# Side-chain swaps in an antibody Fv against the toxin RelE

A tyrosine one residue from the C-terminus marks the edge of this site on RelE, a bacterial addiction module toxin. The rest of the site mixes hydrophobic and basic side chains across strands, loops and a short helix.

Target sequence: MTWSVTLAWKVELTDTAKKQLAKLDKTQAQRITKYLRRVMMLEDPRDAGKALTGNFRTYWRYRVGDYRVICELRDDELVIVAVMIGHRSEVYE

Starting Fv: VH: EVQLVQSGAEVKKPGSSVKVSCKASGYTSDDYAMHWVRQAPGQGLEWIGEIREDIFFKNYNQKFKDRATLTVDKSTSTAYMELSSLRSEDTAVYYCARTDTTENPKEQKIIWGQGTLVTVSS VL: DIQMTQSPSSVSASVGDRVTITCKASQGINNLLAWYQQKPGKSPKLLIYAANNLQSGVPSRFSDSGSGTDFTLTISSLQPEDFATYFCQQYDIFSNTFGGGTKVEIK

Predicted starting complex, target first:
């Protein structure tokens, strides 16, 4: 008998990220959610994207076209939390 | 290697504005932050603010928040710092400085522009 | 905001002297600390980055020690070209902040 146990990451969005996603046209929103579904299926979500530095040094960033998806990776819960979505036309302060 | 070339020196009257440019040449990527710093004659360095191109984020020193505007034109690889309502105490050399936002902080370098003298006088 | 406290503000020294300059951060900065040399009318010259990395072309008489919040630049044997102002910079969090500078003058 052969079987395996696969630990899968889950994706959650903060209220901020949900609002940002809801403002996008449907095609761009689907690109982002499709990308995040692929990331949650990785053995390690850190195999894609990059660690951030400075004020965001505990965060991870994924690039989806002209969008930047800033995430918190919670290893103990196996959860990817999308915290915010950046685009050049909406520079945050 | 990335090099930063800034616009030339400017003489301005009190109450006016100045816009300093900082053009990056060589290999460039989006994974950087551009910082702006000034140094008044005989004084130390003072941070004005940053614009992070890796996440599209700006942050300003509170002292400058109401007068400074940082922008980037990606098509020309040029960053800009605009300072309005100039006073004589804004006379300084203004620098741009670029940091790589890679995940390895032990190799993170800072590259500086040559500086731009802005003189504010009546 | 992180505050950088640099001391001393100046030092008088002779060629061959050992010179030490300290910077203290108000909180941990993950060794993201740089040291600069600046001469009048010139832009800052990077000496050391990320606390332990000597910039290419910088003489080995320049070194950094420390971690966490306390960092020390050492010039092991001062040379004539080393008379300048030195300052530290943290570039870890919130803003880039600089020490007040240390002027190293010929005695």
């Amino acid at each position: 008998m052969t079987w395996s146990v696969t630990l899968a990451w889950k994706v959650e969005l903060t209220d901020t990220a949900k609002k940002q996603l809801a403002k996008l046209d449907k095609t761009q929103a689907q690109r982002i959610t499709k990308y995040l579904r692929r990331v949650m299926m990785l053995e390690d979500p850190r195999d894609a994207g990059k660690a951030l530095t400075g004020n965001f040094r505990t965060y991870w960033r994924y690039r989806v076209g002209d969008y930047r998806v800033i995430c918190e990776l919670r290893d103990d819960e196996l959860v990817i939390v999308a915290v915010m979505i950046g685009h050049r036309s909406e520079v945050y302060e | 290697e990335v090099q930063l070339v800034q616009s030339g020196a400017e003489v301005k009257k009190p109450g006016s504005s100045v816009k300093v440019s900082c053009k990056a040449s060589g290999y460039t990527s989006d994974d950087y932050a551009m910082h702006w710093v000034r140094q008044a004659p005989g004084q130390g360095l003072e941070w004005i603010g940053e614009i992070r191109e890796d996440i599209f984020f700006k942050n300003y020193n509170q002292k400058f928040k109401d007068r400074a505007t940082l922008t980037v034109d990606k098509s020309t690889s040029t960053a800009y710092m605009e300072l309005s309502s100039l006073r004589s105490e804004d006379t300084a050399v203004y620098y741009c400085a670029r940091t790589d936002t890679t995940e390895n902080p032990k190799e993170q370098k800072i590259i500086w522009g040559q500086g731009t003298l802005v003189t504010v006088s009546s | 905001d992180i505050q950088m406290t640099q001391s001393p503000s100046s030092v008088s020294a002779s060629v061959g002297d050992r010179v030490t300059i300290t910077c203290k951060a108000s909180q941990g900065i993950n060794n993201l600390l740089a040291w600069y040399q600046q001469k009048p009318g010139k832009s800052p010259k990077l000496l050391i980055y990320a606390a332990n990395n000597l910039q290419s072309g910088v003489p080995s008489r320049f070194s950094d020690s420390g971690s966490g919040t306390d960092f020390t630049l050492t010039i092991s044997s001062l040379q004539p070209e080393d008379f300048a102002t030195y300052f530290c910079q943290q570039y870890d969090i919130f803003s880039n902040t600089f020490g007040g500078g240390t002027k190293v003058e010929i005695k």

Every structure and outcome here is computed, and none has been confirmed by experiment. Binder residues carry H: for the heavy chain or L: for the light chain, and target residues have no prefix. Numbering is sequential along each chain. Each step edits the template, the best design so far, and is compared with it.

## Step 1: H:D54Y and L:S95H

With H:D54Y and L:S95H, interaction with the target is predicted to be disfavoured. H:D54 in CDR-H2 makes a backbone hydrogen bond to R61, while L:S95 in CDR-L3 has no lasting contact. The variant has no reliable pose, so neither swap can be singled out.

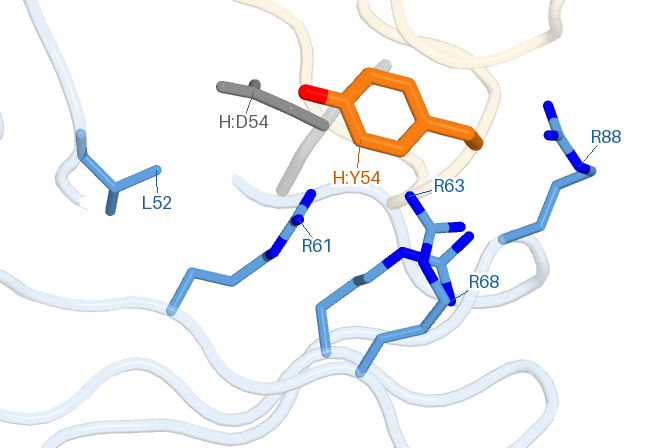
H:D54Y overlaid on the template pose near R61, R63 and R68, with the old side chain gray, the new one orange and target residues blue. Only one of the repeated predictions is pictured each time, with dashes for its possible hydrogen bonds; the text counts only contacts that most of the models share.

## Step 2: H:D54W and H:F57H

Given H:D54W and H:F57H, predicted binding drops. H:F57, also in CDR-H2, rests against F56, Y92 and E93 in the template, but the variant cannot be placed with confidence. Both steps so far put a large ring at H:54, which may suit the basic surroundings of R61 less than aspartate does.

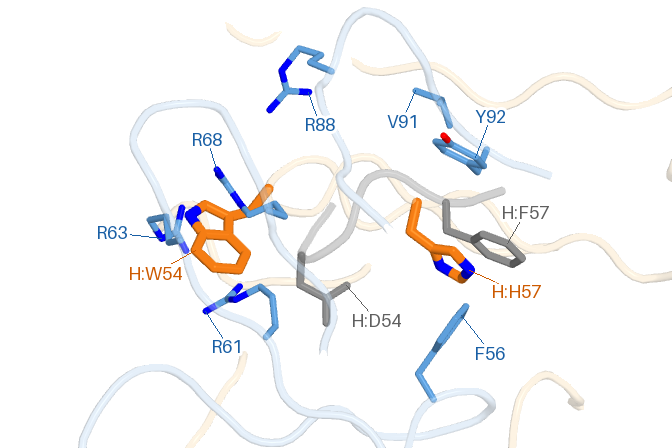
H:D54W and H:F57H overlaid on the template pose near F56, R61 and Y92.

## Step 3: H:K58W and H:E103K

The variant carrying H:K58W and H:E103K is expected to associate less readily. H:K58 in CDR-H2 lies against V91 and pairs its backbone with that of Y92, whereas H:E103 in CDR-H3 has no regular partner. The new pose is too uncertain to show a cause, and the starting design remains the template.

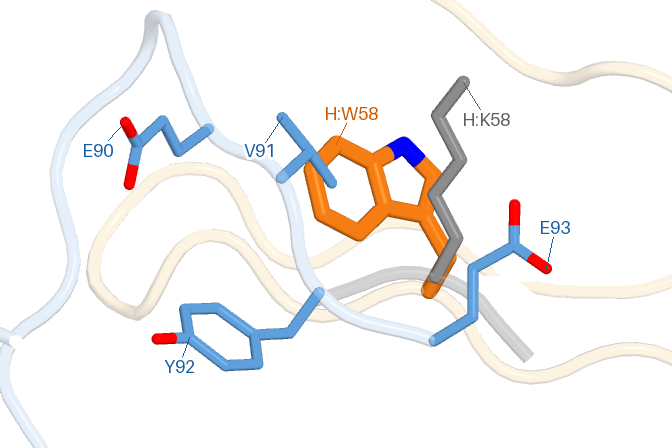
H:K58W overlaid on the template pose beside E90, V91, Y92 and E93.

## Step 4: H:E53L

H:E53L is predicted to make the Fv a far stronger binder. This CDR-H2 position trades a salt bridge with R88 for packing against V91 and Y92. H:F56 now packs against Y92 too, H:K58 hydrogen-bonds to the E90 backbone, and framework H:V72 pairs backbones with V91.

In CDR-H1, H:D30 loses its salt bridges to R63 and R68, and H:D31 loses its bridge to R63. A hydrophobic fit against the target's tail appears to be worth more than these charge pairs. The swap enters the template.

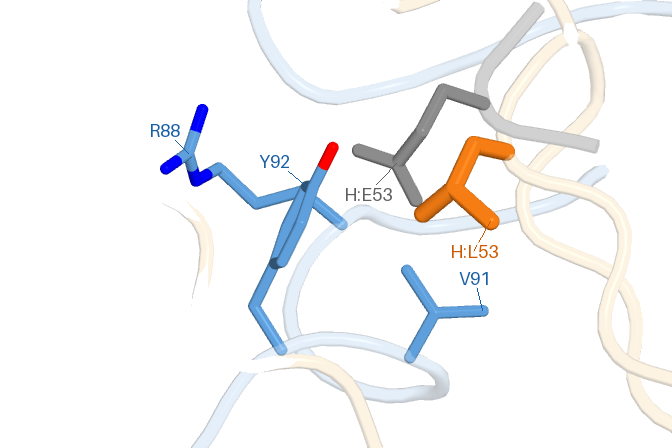
H:E53L beside R88, V91 and Y92.

## Step 5: H:I51E

H:I51E leaves predicted affinity greatly diminished. The isoleucine, in CDR-H2, sits against V91, and the variant yields no dependable pose. A carboxylate probably pays to shed water beside valine and finds no partner in return.

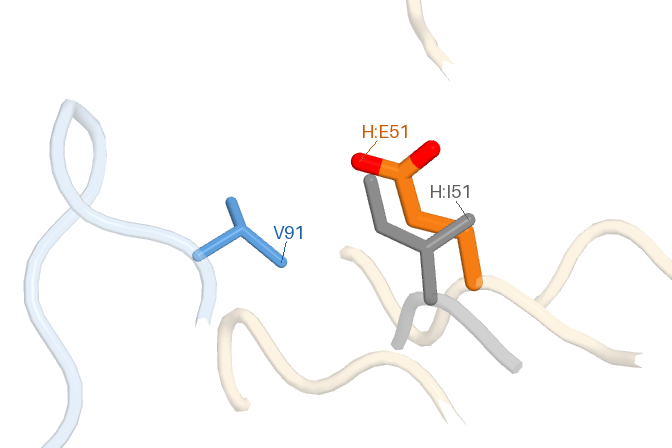
H:I51E beside V91.

## Step 6: H:I51F

Following H:I51F, the Fv is modelled to bind far more weakly. Phenylalanine only grazes V91, although H:V72 gains packing there. Taken with the glutamate result, this suggests that the position needs isoleucine's shape as well as its hydrophobicity. H:I51 stays.

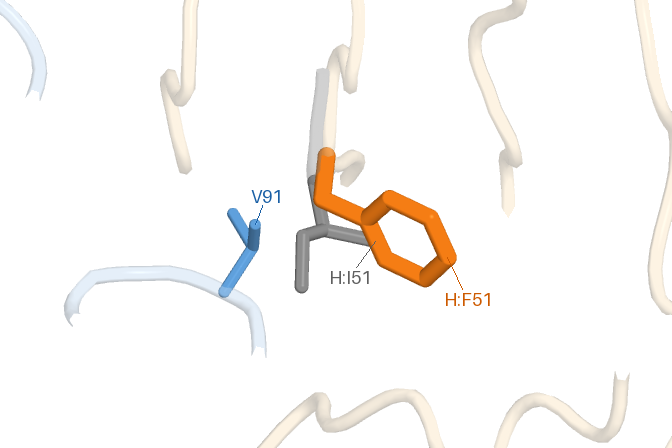
H:I51F beside V91.

## Step 7: H:T102D and L:D92N

With H:T102D and L:D92N, the predicted interaction is essentially unaffected. In CDR-H3, H:102 exchanges a faint contact with T53 for one with K50. In CDR-L3, L:92, which began in a salt bridge with R57, now just brushes N55 as either residue.

Elsewhere, H:D31 regains R63 and L:Y91 meets G54, while the hydrogen bonds to the E90 and V91 backbones disappear. These changes may cancel. Neither swap is kept.

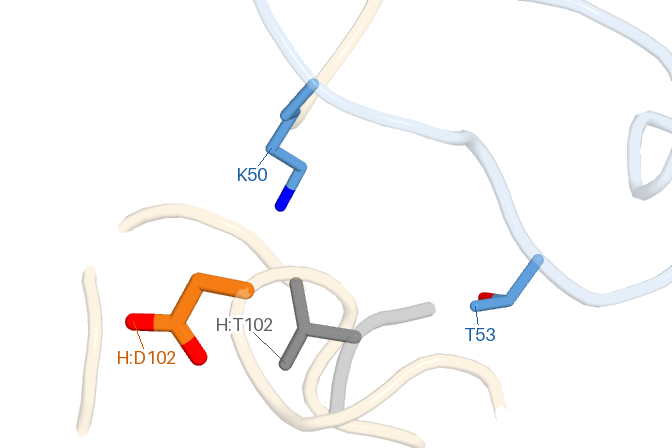
H:T102D near K50 and T53.

## Step 8: H:R52I and H:K58W

Computed binding falls sharply given H:R52I and H:K58W. In the template's CDR-H2, H:R52 hydrogen-bonds to N55 and leans on F56, while H:K58 engages E90 and V91. No trustworthy pose emerges. Losing two long, flexible hydrogen-bond donors is a plausible cost, but neither swap is tested alone.

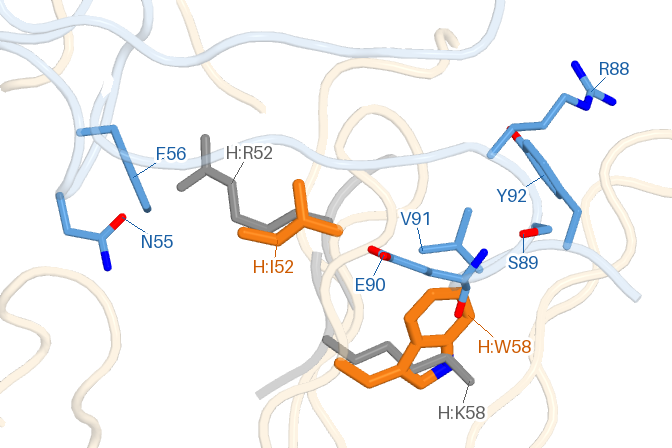
H:R52I and H:K58W overlaid on the template pose near N55, F56, E90 and V91.

## Step 9: L:D92S and L:I93L

The Fv bearing L:D92S and L:I93L is predicted to associate more readily. Serine gives up the marginal N55 contact, and leucine reaches L52 and Y59 where isoleucine lay against F56. L:Y91 gains G54, and H:K58 loses its bond to E90. Leucine's different branching may suit this hydrophobic patch, though serine could also contribute. Both swaps carry forward.

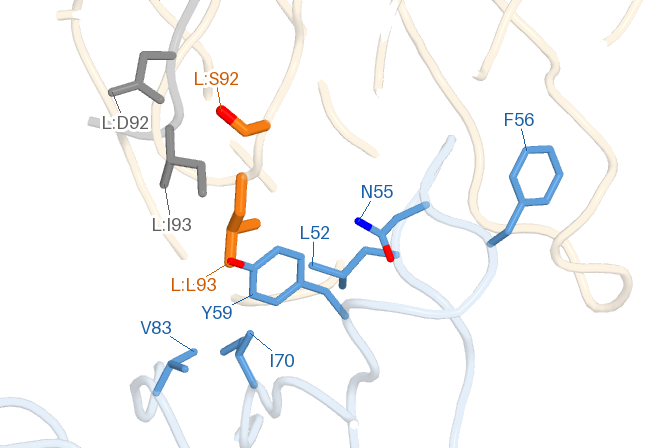
L:D92S and L:I93L near L52, N55, F56 and Y59.

## Step 10: H:F56Y and H:P105T

H:F56Y and H:P105T are expected to leave the Fv about equally potent at binding. H:F56 in CDR-H2 nestles among R68, G86, H87, R88, V91 and Y92. Tyrosine keeps these contacts and adds a hydrogen bond to R68. In CDR-H3, threonine loses proline's glancing contacts with A51, N55 and F56. The pocket seems to accept either ring, and the template is unchanged.

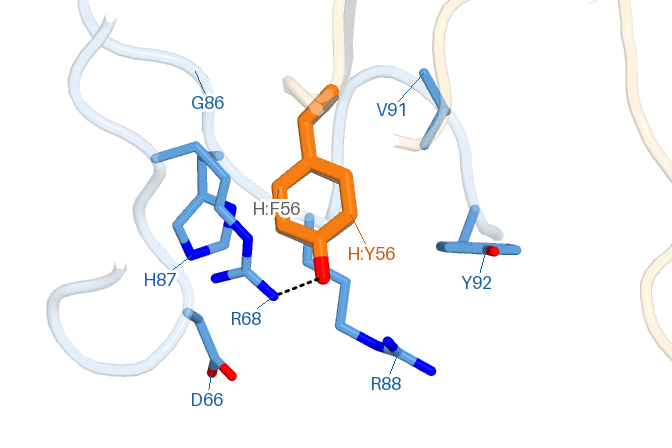
H:F56Y among R68, G86, H87, R88, V91 and Y92.

## Step 11: H:F56G and L:L32Y

Predicted affinity with H:F56G and L:L32Y is far below the template's. Glycine removes the ring that fills the pocket, while tyrosine replaces a CDR-L1 leucine that skims G54 and N55. The emptied pocket is the likelier cause, but with paired swaps and no reliable pose, that remains an inference.

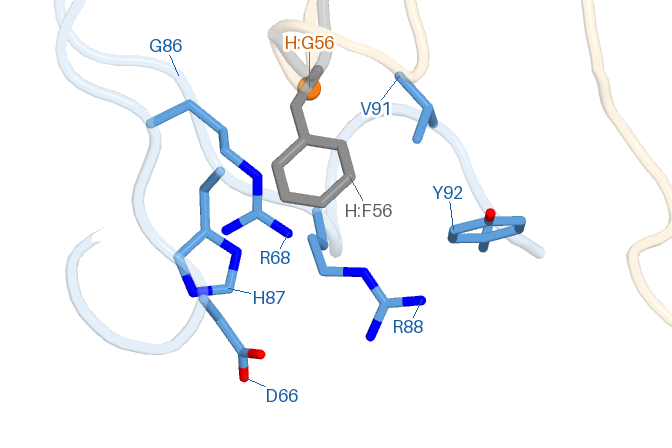
H:F56G among R68, G86, H87, R88, V91 and Y92.

## Step 12: H:P105G

Following H:P105G, the Fv is computed to bind more strongly. Proline only brushes the target, and glycine shows no steady contact at this stage. The new contacts arise in the light chain, where framework L:Y49 meets N55 and L:Y91 moves from G54 to F56. A smaller, more flexible residue may let the neighbouring loops settle in a way threonine does not. The swap is kept.

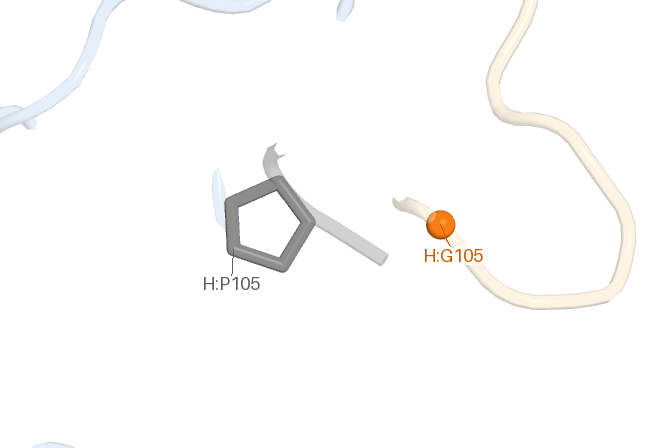
H:P105G with the old binder overlaid on the new pose and no target residue close enough to draw.

## Step 13: H:F57E

Under H:F57E, interaction is predicted to be disfavoured. The phenylalanine now rests on M84. Glutamate keeps that contact but brings its charge close to E90, so repulsion is a likely cost. H:V72 also loses Y92, while H:T101 gains K50. H:F57 stays.

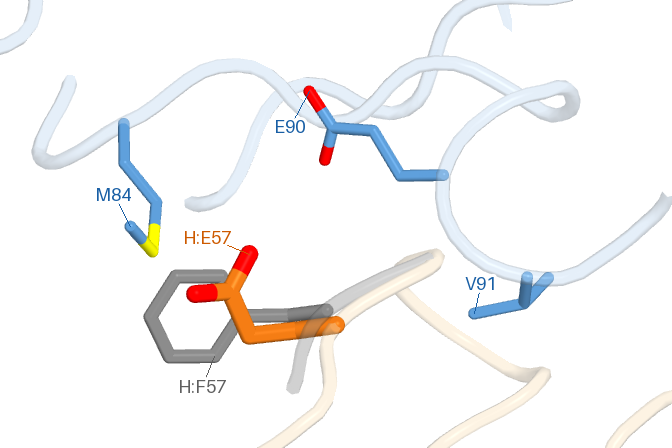
H:F57E near M84, E90 and V91.

## Step 14: H:Q108Y and L:L32Y

Given H:Q108Y and L:L32Y, modelled binding rises. In CDR-H3, tyrosine extends glutamine's contact with G54 to include N55, and H:T99 also gains G54. L:L32 by now lies against F56 and R57, and its replacement keeps F56 and hydrogen-bonds to T58.

The two rings plausibly cover this target loop more fully, though their contributions cannot be separated. That L:L32Y is tolerated here also points to H:F56G as the problem in step 11. Both tyrosines join the template.

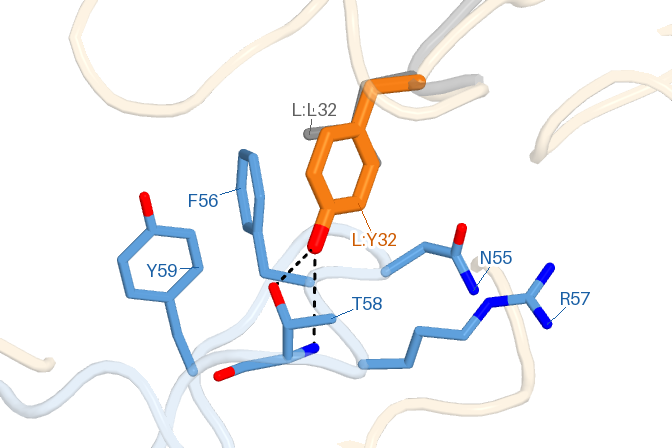
L:L32Y beside F56, R57 and T58.

## Step 15: H:A33V and H:F56R

The variant with H:A33V and H:F56R is predicted to associate far less readily. Valine in CDR-H1 firms up alanine's faint contact with T53. Arginine brings a positive charge near R68 and lies along S89, E90 and V91, with hydrogen bonds to the R88 and Y92 backbones.

The pose shifts. H:F57 and H:K58 gain contacts at the target's C-terminus, but H:I51 and H:L53 lose V91, and H:R52 loses a hydrogen bond to T53. Repulsion and the missing ring probably outweigh the gains, and the swaps are dropped.

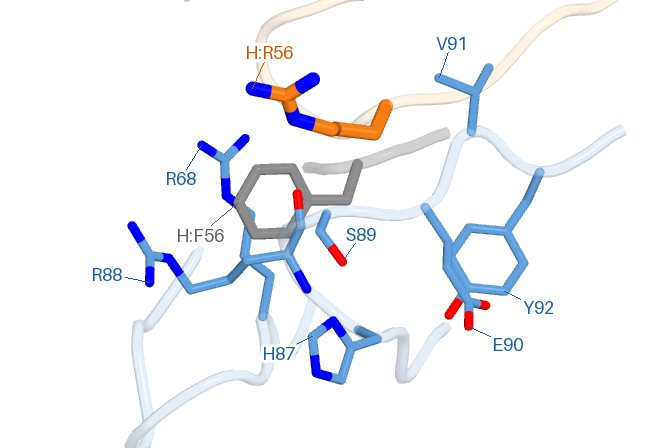
H:F56R near R68, R88, S89, E90, V91 and Y92.

## The resulting design

The best design is the template from step 14, predicted to bind far better than the start. It carries H:E53L, H:P105G, H:Q108Y, L:L32Y, L:D92S and L:I93L.

Final Fv: VH: EVQLVQSGAEVKKPGSSVKVSCKASGYTSDDYAMHWVRQAPGQGLEWIGEIRLDIFFKNYNQKFKDRATLTVDKSTSTAYMELSSLRSEDTAVYYCARTDTTENGKEYKIIWGQGTLVTVSS VL: DIQMTQSPSSVSASVGDRVTITCKASQGINNYLAWYQQKPGKSPKLLIYAANNLQSGVPSRFSDSGSGTDFTLTISSLQPEDFATYFCQQYSLFSNTFGGGTKVEIK

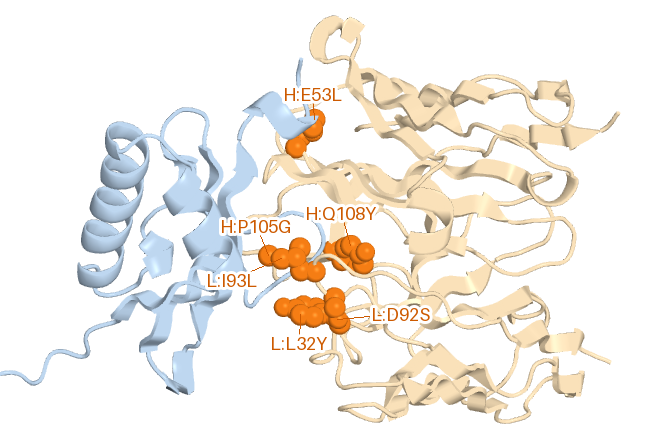
The final complex, with the target pale blue, the binder pale orange and side chains that differ from the start as orange spheres.

## What this target wants

The predictions favour a hydrophobic CDR-H2 face against V91 and Y92: isoleucine at H:51, leucine at H:53, and phenylalanine or tyrosine at H:56. Alongside, H:F57 covers M84, H:I55 meets L52, R61 and I70, and H:K58 lies on V91. Polar support comes from H:R52 and H:D54 at T53, and from H:D31 pairing with K50 and R61.

Around the stretch from L52 to Y59, they favour glycine at H:105, tyrosines at H:108 and L:32, and serine with leucine at L:92 and L:93. The last two gains are seen only as pairs.

They disfavour glutamate or a bulky ring at H:51, and acid at H:57 near E90. On the evidence of paired swaps, they also disfavour glycine or arginine at H:56, large aromatics at H:54 and tryptophan at H:58.